# Refining a helical minibinder against a thiamine phosphate synthase/TenI domain protein

The surface covered by the binder was a patch of helices and loops, where arginines surrounded exposed tyrosines and aliphatic side chains. It belonged to a thiamine phosphate synthase/TenI domain-containing protein from Sphingomonadaceae. Every structure and binding outcome here was computed, and nothing was measured.

Target sequence: MANLNRNIDPRRHAWLMTDPRIDDALFATLRALPPGAGVVFRHYDLSRGERHRLFLRVRRLAQARGLRISAGGGLPGAPAHGGPRAATYPVHDRRQAVAARRAGATWLFVSPVHATRSHPGTTPLGIRRAVALAQGGGGRRVALGGMTAARWLRLRYYGFDGWAAIDGLTAR

Starting binder, 72 residues: MKSEEELFKAFKKYVKEYAKNYKEMKKEDGEFTAEEILKIMESRLKENPDNRDFYKLLLKYKKEVLEELKKK

Folding the sequences together gives this model.
């Protein structure tokens, strides 16, 4: 049994959820992530060609730095985020947790765990429901929504192998 | 294999760390009773065969673990 309070770098268990608002900081943020961290490429409001070109740049940097990568929207050359055979899978309830395991997803992104300033009108799952969705075998579980390194260091005891953030990982 | 004494010392440390983490979570949310946390601990240990010794100790010392969770 490893001592969960020692020699753990929370950034090696973090996933960046890309967002247009990090625009100029995107590549600085990716360069600051250590090997073993991940990125979910989103940027859905770009044109198809612009999105693909940006993805290729992000993928090149992720590969050079040993970062995991997945993409929403079915981009060529990326493991998918969501859908059949997805590598990473969004989970907001028990039905989606079952679907993610049926898809064979390696990473289940349980969200939203906490209230966030980004979506103040959205009701979070709360810790109880998030932990319940994280229980059971299969895949690794990532906590998303109002997450910090400190919150993940606590939640890792209850079935969370990682954490994800939009704003909380942006280099400034 | 480590001695029973060494195993029990490691188990007590694990319980104290778990209880410390529970108390920090309780300050933020308060969603779980100590009894519910004990069930989560049991499920976590059961799910990985490498945790069998701790799982057996948890079953044996449930009352003491619960007391540690309720401290403060």
């Amino acid at each position: 049994m490893a001592n969960l309070n020692r020699n753990i770098d929370p950034r090696r268990h973090a996933w960046l959820m890309t967002d247009p608002r990090i625009d100029d900081a995107l590549f600085a943020t990716l360069r600051a992530l250590p090997p073993g961290a991940g990125v979910v490429f989103r940027h859905y409001d770009l044109s198809r060609g612009e999105r693909h070109r940006l993805f290729l740049r992000v993928r090149r940097l992720a590969q050079a730095r040993g970062l995991r990568i997945s993409a929403g929207g079915g981009l060529p050359g990326a493991p998918a985020h969501g859908g059949p055979r997805a590598a990473t899978y969004p989970v907001h309830d028990r039905r989606q947790a079952v679907a993610a395991r049926r898809a064979g997803a390696t990473w289940l992104f349980v969200s939203p765990v906490h209230a966030t300033r980004s979506h103040p009108g959205t009701t979070p799952l709360g810790i109880r429901r998030a932990v319940a969705l994280a229980q059971g075998g299969g895949g690794r579980r990532v906590a998303l929504g109002g997450m910090t390194a400190a919150r993940w260091l606590r939640l890792r005891y209850y079935g969370f192998d990682g954490w994800a953030a939009i704003d909380g990982l942006t280099a400034r | 294999m480590k001695s029973e004494e060494e195993l029990f010392k490691a188990f007590k440390k694990y319980v104290k760390e778990y209880a410390k983490n529970y108390k920090e979570m309780k300050k933020e949310d308060g969603e779980f009773t100590a009894e519910e946390i004990l069930k989560i601990m049991e499920s976590r240990l059961k799910e990985n065969p490498d945790n069998r010794d701790f799982y057996k100790l948890l079953l044996k010392y449930k009352k003491e673990v619960l007391e540690e969770l309720k401290k403060k």

At the start, the binder's first helix lay along target Arg154, Tyr157 and Tyr158. The following loop covered target Ile127, Arg128 and Val131, and the second helix reached target Arg141. Each variant was built on the running best and compared with it.

## 1. Asp29Glu

With Asp29Glu installed, the design was predicted to be about an equivalent binder. Late in helix 1, binder Asp29 had packed on target Ile127 and hydrogen-bonded to its backbone. The longer glutamate kept only the packing, and binder Met25 lost contact with target Arg154. New contacts from binder Leu7 and Asp50 to target Met1 may have compensated. The starting design remained the running best.

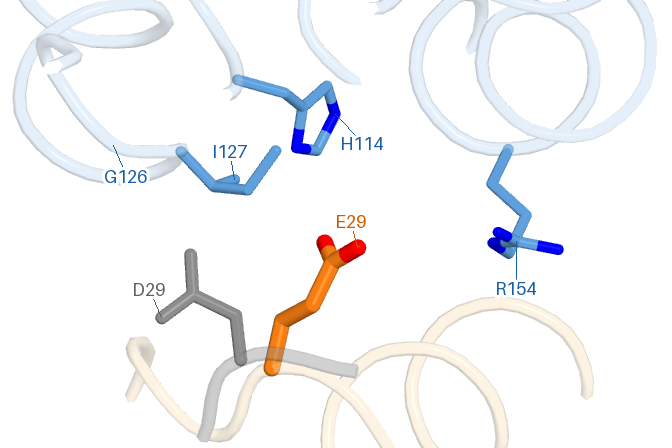
Asp29Glu near target Ile127 and Arg154, with the old side chain gray, the new one orange and target residues blue. The close-ups each come from a single predicted structure, whose polar contacts are dashed; some don't hold up in repeat predictions, and the text doesn't count them.

## 2. Phe32Val

With Phe32Val, the binder was expected to hold the target far less firmly. From the loop, binder Phe32 had rested against target Ile127, Arg128 and Val131, whereas the variant had no reliable bound arrangement. Valine is also hydrophobic, but was probably too short to cover this patch. Phenylalanine stayed.

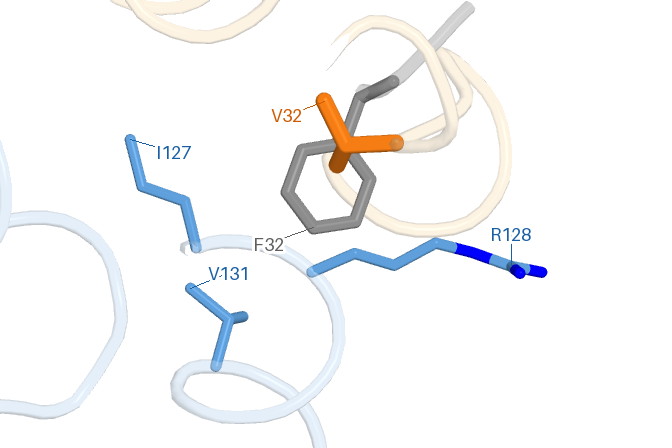
Phe32Val beside target Ile127, Arg128 and Val131.

## 3. Tyr22Phe+Ile37Val+Arg44Val

Tyr22Phe+Ile37Val+Arg44Val was predicted to be strongly affinity-enhancing. In helix 2, binder Arg44 had packed on target Gly159 while holding its positive charge near target Arg141. Valine removed that like-charge pairing and packed on target Tyr158. Binder Val37 drew back from the same tyrosine, and position 22 in helix 1 only grazed it before and after.

Elsewhere, binder Met25 gained contact with target Ile127 and binder Phe32 with target Tyr158, while binder Asp29 lost its hydrogen bond. Relief of repulsion is a plausible explanation, although no mutation was tested alone. All three were carried forward.

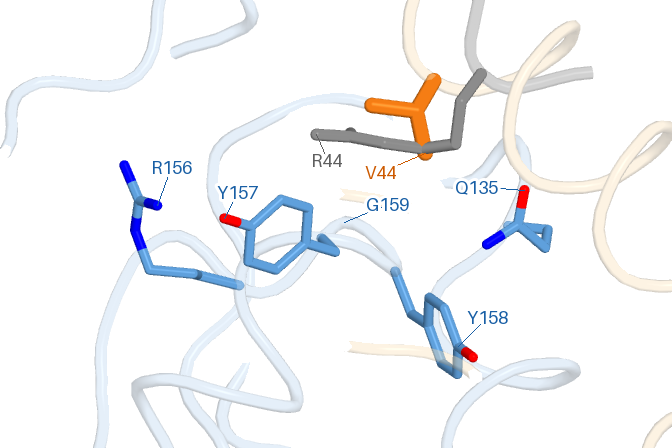
Arg44Val near target Tyr157, Tyr158 and Gly159.

## 4. Asn21Phe

Relative to the running best, Asn21Phe seemed in the model to strongly disfavor complex formation. Binder Asn21, in helix 1, had hydrogen-bonded to the backbone of target Arg154 and packed against Arg154 and Tyr157. No trustworthy complex emerged for the variant. A phenyl ring cannot supply that hydrogen bond and may have been too bulky for the space, so asparagine was retained.

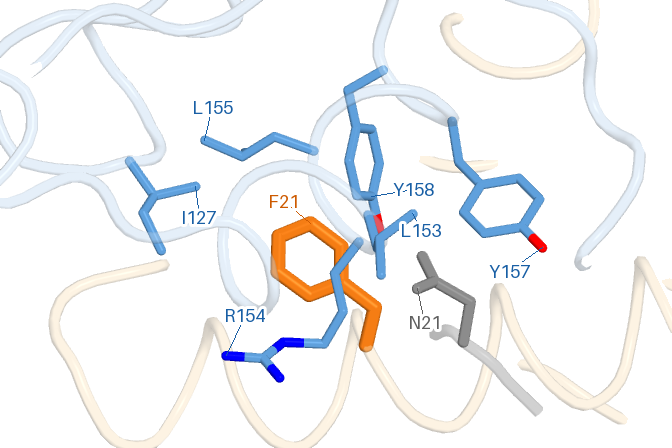
Asn21Phe among target Arg154, Tyr157 and Tyr158.

## 5. Tyr18Phe+Glu28Val

With Tyr18Phe+Glu28Val installed, the design was predicted to be an inferior binder. Both helix 1 positions kept their packing but lost polar interactions. Binder Phe18 still met target Tyr157 and Tyr158, without the hydroxyl that had bonded to the Tyr157 backbone. Binder Val28 still touched target Arg154, without glutamate's salt bridges to target Arg151 and Arg154. Either loss could have been responsible, and neither mutation was kept.

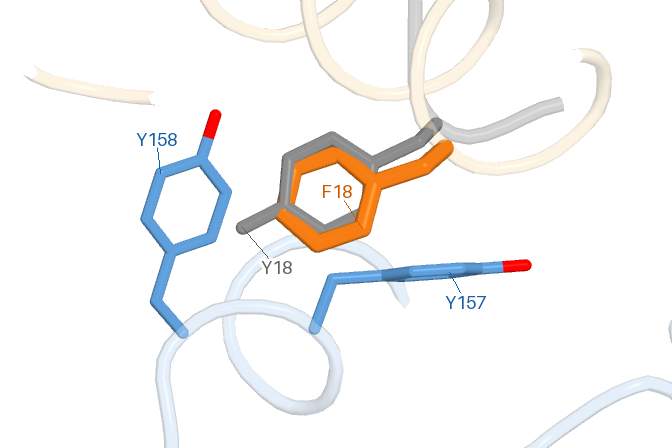
Tyr18Phe against target Tyr157 and Tyr158.

## 6. Glu17Val+Glu31Tyr+Asn51Tyr

With Glu17Val+Glu31Tyr+Asn51Tyr, the binder was expected to grip the target much more weakly. Binder Glu17, in helix 1, had only brushed target Leu4 and Tyr157. The other two sat in loops: binder Glu31 had made a salt bridge and a backbone hydrogen bond with target Arg128, and binder Asn51 had bonded to the backbone of target Ala2. The variant could not be placed confidently. Replacing polar partners with large rings may have hurt, but the effects were inseparable and the set was dropped.

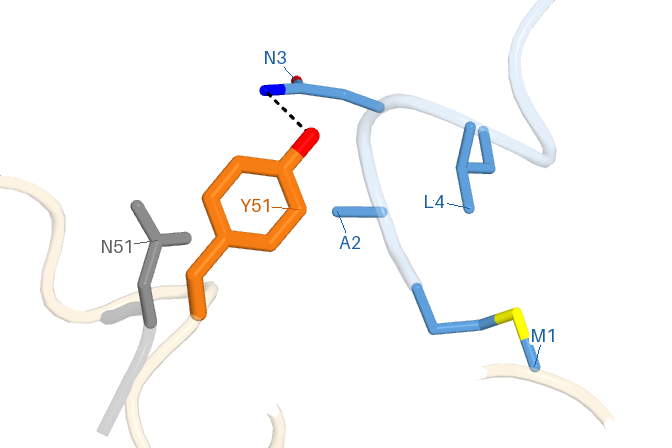
Asn51Tyr beside target Met1, Ala2 and Leu4.

## 7. Glu17Pro

Glu17Pro was computed to be strongly affinity-reducing. The contacts did not explain this: binder Pro17 packed on target Tyr157, which glutamate had hardly touched, and binder Val37 gained packing on target Tyr158, while binder Asn51 lost packing on target Ala2. Proline lacks the backbone NH that a helix relies on, so it probably strained helix 1. It was not adopted.

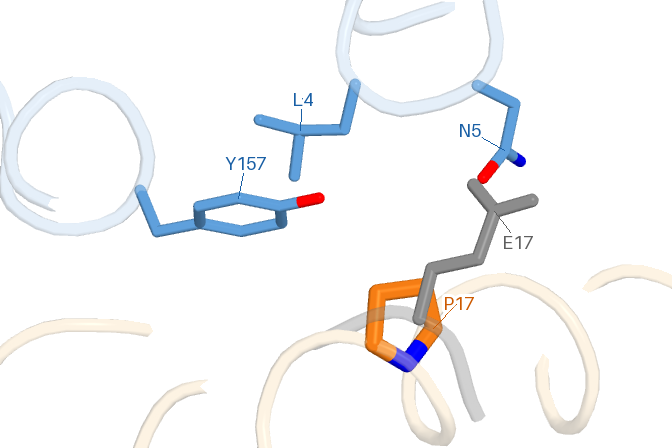
Glu17Pro near target Leu4 and Tyr157.

## 8. Glu17Asp+Leu45Glu

Relative to the running best, Glu17Asp+Leu45Glu was predicted to disfavor complex formation. Binder Asp17 packed on target Tyr157, while position 45 in helix 2 stayed at the fringe, near target Ala2. Binder Tyr14 lost its packing on that alanine and binder Asn51 its hydrogen bond, although new contacts formed with target Met1, Leu4 and Gly136. The mixed contacts gave no clear cause. Aspartate's low helix propensity or the loss of a leucine supporting the fold might have contributed. Both mutations were discarded.

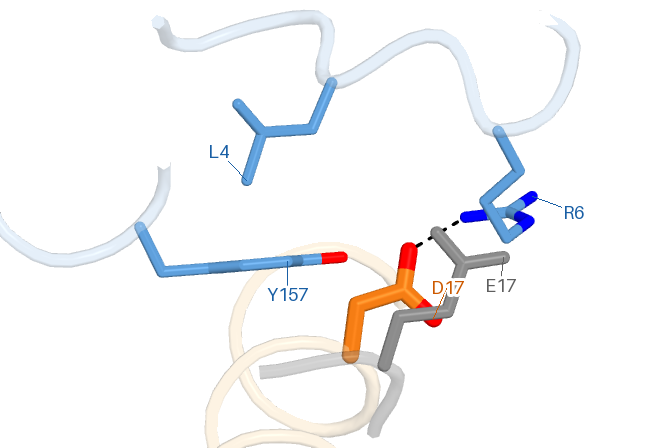
Glu17Asp near target Leu4, Arg6 and Tyr157.

## 9. Tyr18Phe+Glu31Leu+Phe54Glu

With Tyr18Phe+Glu31Leu+Phe54Glu installed, the design was modelled as a far inferior binder. The mutations removed the hydroxyl bonded to target Tyr157, the charge paired with target Arg128, and a helix 3 ring that had packed on target Ala2. The variant's position on the target was uncertain, and no single mutation could be blamed. The running best was unchanged.

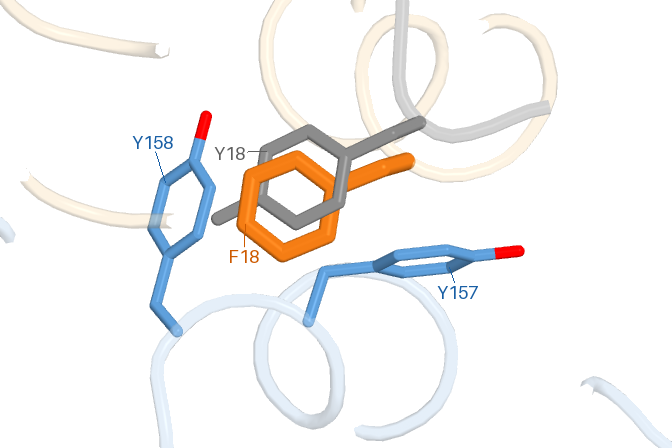
Tyr18Phe by target Tyr157 and Tyr158, with the variant laid onto the earlier design's pose.

## 10. Val44Tyr

With Val44Tyr, the binder was predicted to hold the target less firmly. Binder Val44 had packed on target Tyr158, but tyrosine met target Gly159 instead, as the original arginine had. Since tyrosine is uncharged, this suggested that size and shape mattered here, apart from any repulsion. Valine stayed.

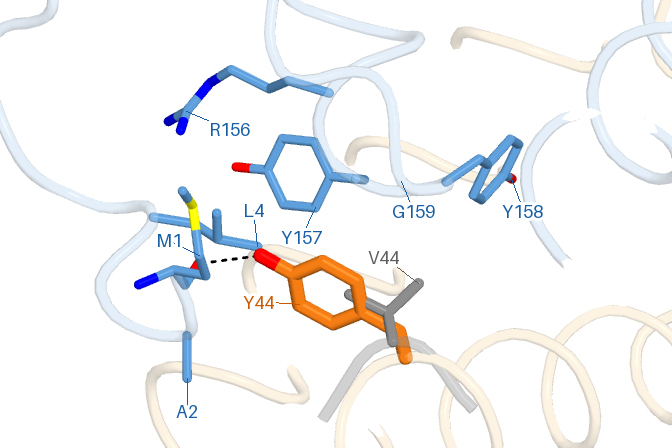
Val44Tyr near target Tyr158 and Gly159.

## 11. Glu31Asp

Glu31Asp was computed to be roughly affinity-neutral. In the loop, binder Asp31 preserved the salt bridge and backbone hydrogen bond to target Arg128 and also packed against it. Binder Tyr14 and Phe54 lost contact with target Ala2. Either acid apparently suited the arginine, and glutamate was kept.

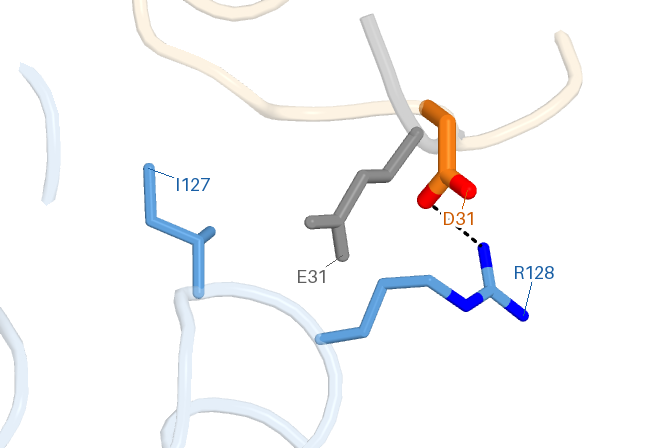
Glu31Asp beside target Ile127 and Arg128.

## 12. Glu47Lys

Relative to the running best, Glu47Lys was predicted to favor complex formation. Binder Glu47, in helix 2, had formed a salt bridge with target Arg141. Lysine placed a like charge near that arginine, but paired with target Asp161, hydrogen-bonded to the backbone of target Gly139 and packed on target Gly136. Binder Val37 also gained contact with target Tyr158, while binder Met25 left target Ile127.

The lysine's new partners apparently outweighed the repulsion, a reminder to examine everything a long side chain can reach. This variant became the running best.

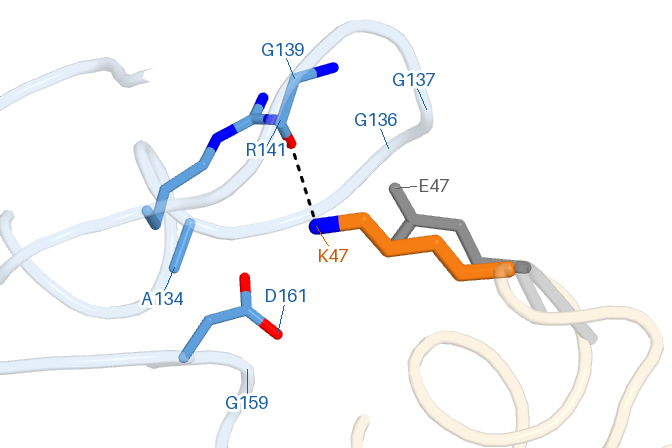
Glu47Lys among target Gly136, Gly139, Arg141 and Asp161.

## 13. Ser43Lys

With Ser43Lys installed, the design was expected to be a poorer binder. Binder Ser43, in helix 2, had hydrogen-bonded to target Gln135, whereas lysine merely packed against it. One turn away, binder Lys47 lost its salt bridge to target Asp161 and its packing on target Gly136. Binder Asn51 also lost its hydrogen bond to target Ala2. The added lysine may have crowded or repelled Lys47, and serine was retained.

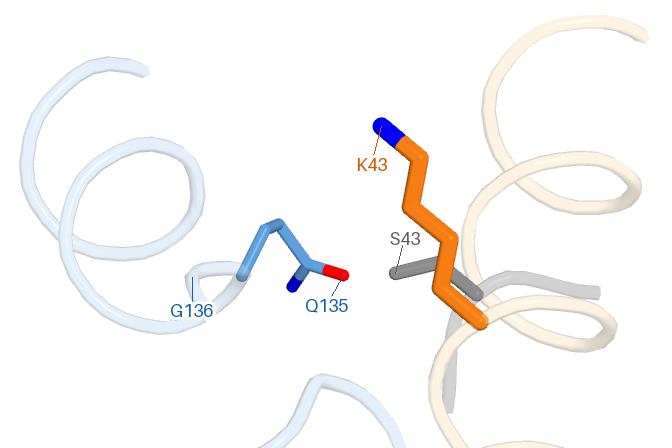
Ser43Lys beside target Gln135 and Gly136.

## 14. Glu24Asp+Glu28Ser+Ile40Phe

With Glu24Asp+Glu28Ser+Ile40Phe, the binder's predicted hold on the target was far weaker. Both shortened helix 1 side chains withdrew from target Arg154: binder position 24 lost its faint contact, and position 28 went from packing to grazing. In helix 2, binder Phe40 kept isoleucine's contacts with target Val131 and Tyr158 and extended to Gln135. Binder Lys47 lost packing on target Gly136, and binder Asn51 its bond to target Ala2. The larger ring may have wedged the surfaces apart, but it was not tested alone. None of the three was kept.

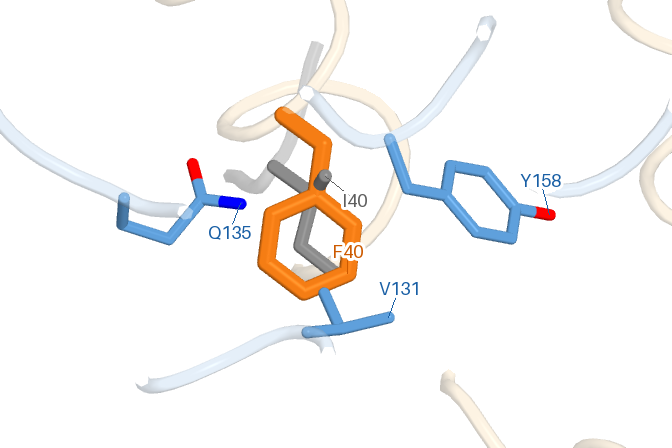
Ile40Phe against target Val131, Gln135 and Tyr158.

## 15. Glu17Ala+Phe22Arg

Glu17Ala+Phe22Arg was predicted to be affinity-enhancing. In helix 1, binder Ala17 packed on target Tyr157, while binder Arg22, like phenylalanine, scarcely touched target Tyr158. Binder Met25 regained target Ile127, but binder Val44 lost target Tyr158 and binder Lys47 lost target Gly136.

Proline and aspartate at position 17 had also packed on target Tyr157, so that contact alone could not explain the gain. Alanine's stronger preference for helices might, though Arg22 could equally have contributed. Both mutations were carried forward.

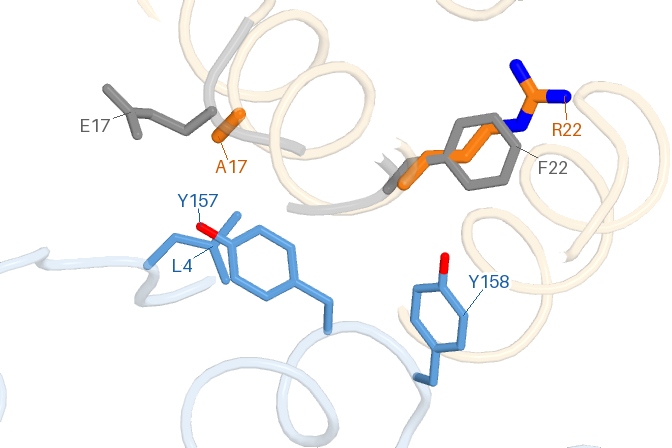
Glu17Ala+Phe22Arg near target Leu4, Tyr157 and Tyr158.

## The resulting design

The best design overall carried Glu17Ala+Tyr22Arg+Ile37Val+Arg44Val+Glu47Lys. It was predicted to bind far better than the start, with a confidently modelled interface.

Final binder: MKSEEELFKAFKKYVKAYAKNRKEMKKEDGEFTAEEVLKIMESVLKKNPDNRDFYKLLLKYKKEVLEELKKK

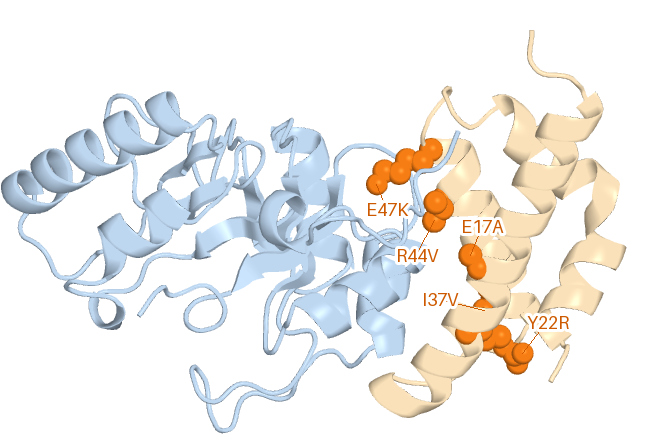
The whole final complex, with the target pale blue, the binder pale orange and side chains that differ from the start as orange spheres.

## What this target wants from a binder

The predictions favored a hydrophobic center over target Ile127, Val131 and Tyr158, supplied by the binder's aromatic Phe32 alongside Met25 and Ile40. Next to it, binder Asn21 and Tyr18 hydrogen-bonded to the backbone of target Arg154 and Tyr157. Single mutations gave the clearest support for keeping the ring at 32 and the small polar side chain at 21.

Around the rim, the models favored acids at binder positions 28, 29, 31 and 36, facing target Arg154 and Arg128. They also favored a small hydrogen-bonding residue at 43 for target Gln135, and lysine at 47 for target Asp161 and the Gly139 backbone. Compact valine at 44 and helix-friendly alanine at 17 suited the best design, though both arrived with other mutations.

The predictions argued against proline at binder position 17, large rings at 21 or 44, shrinking 32 to valine, and lysine at 43 beside Lys47. Combinations that replaced polar partners with hydrophobic side chains also fared poorly.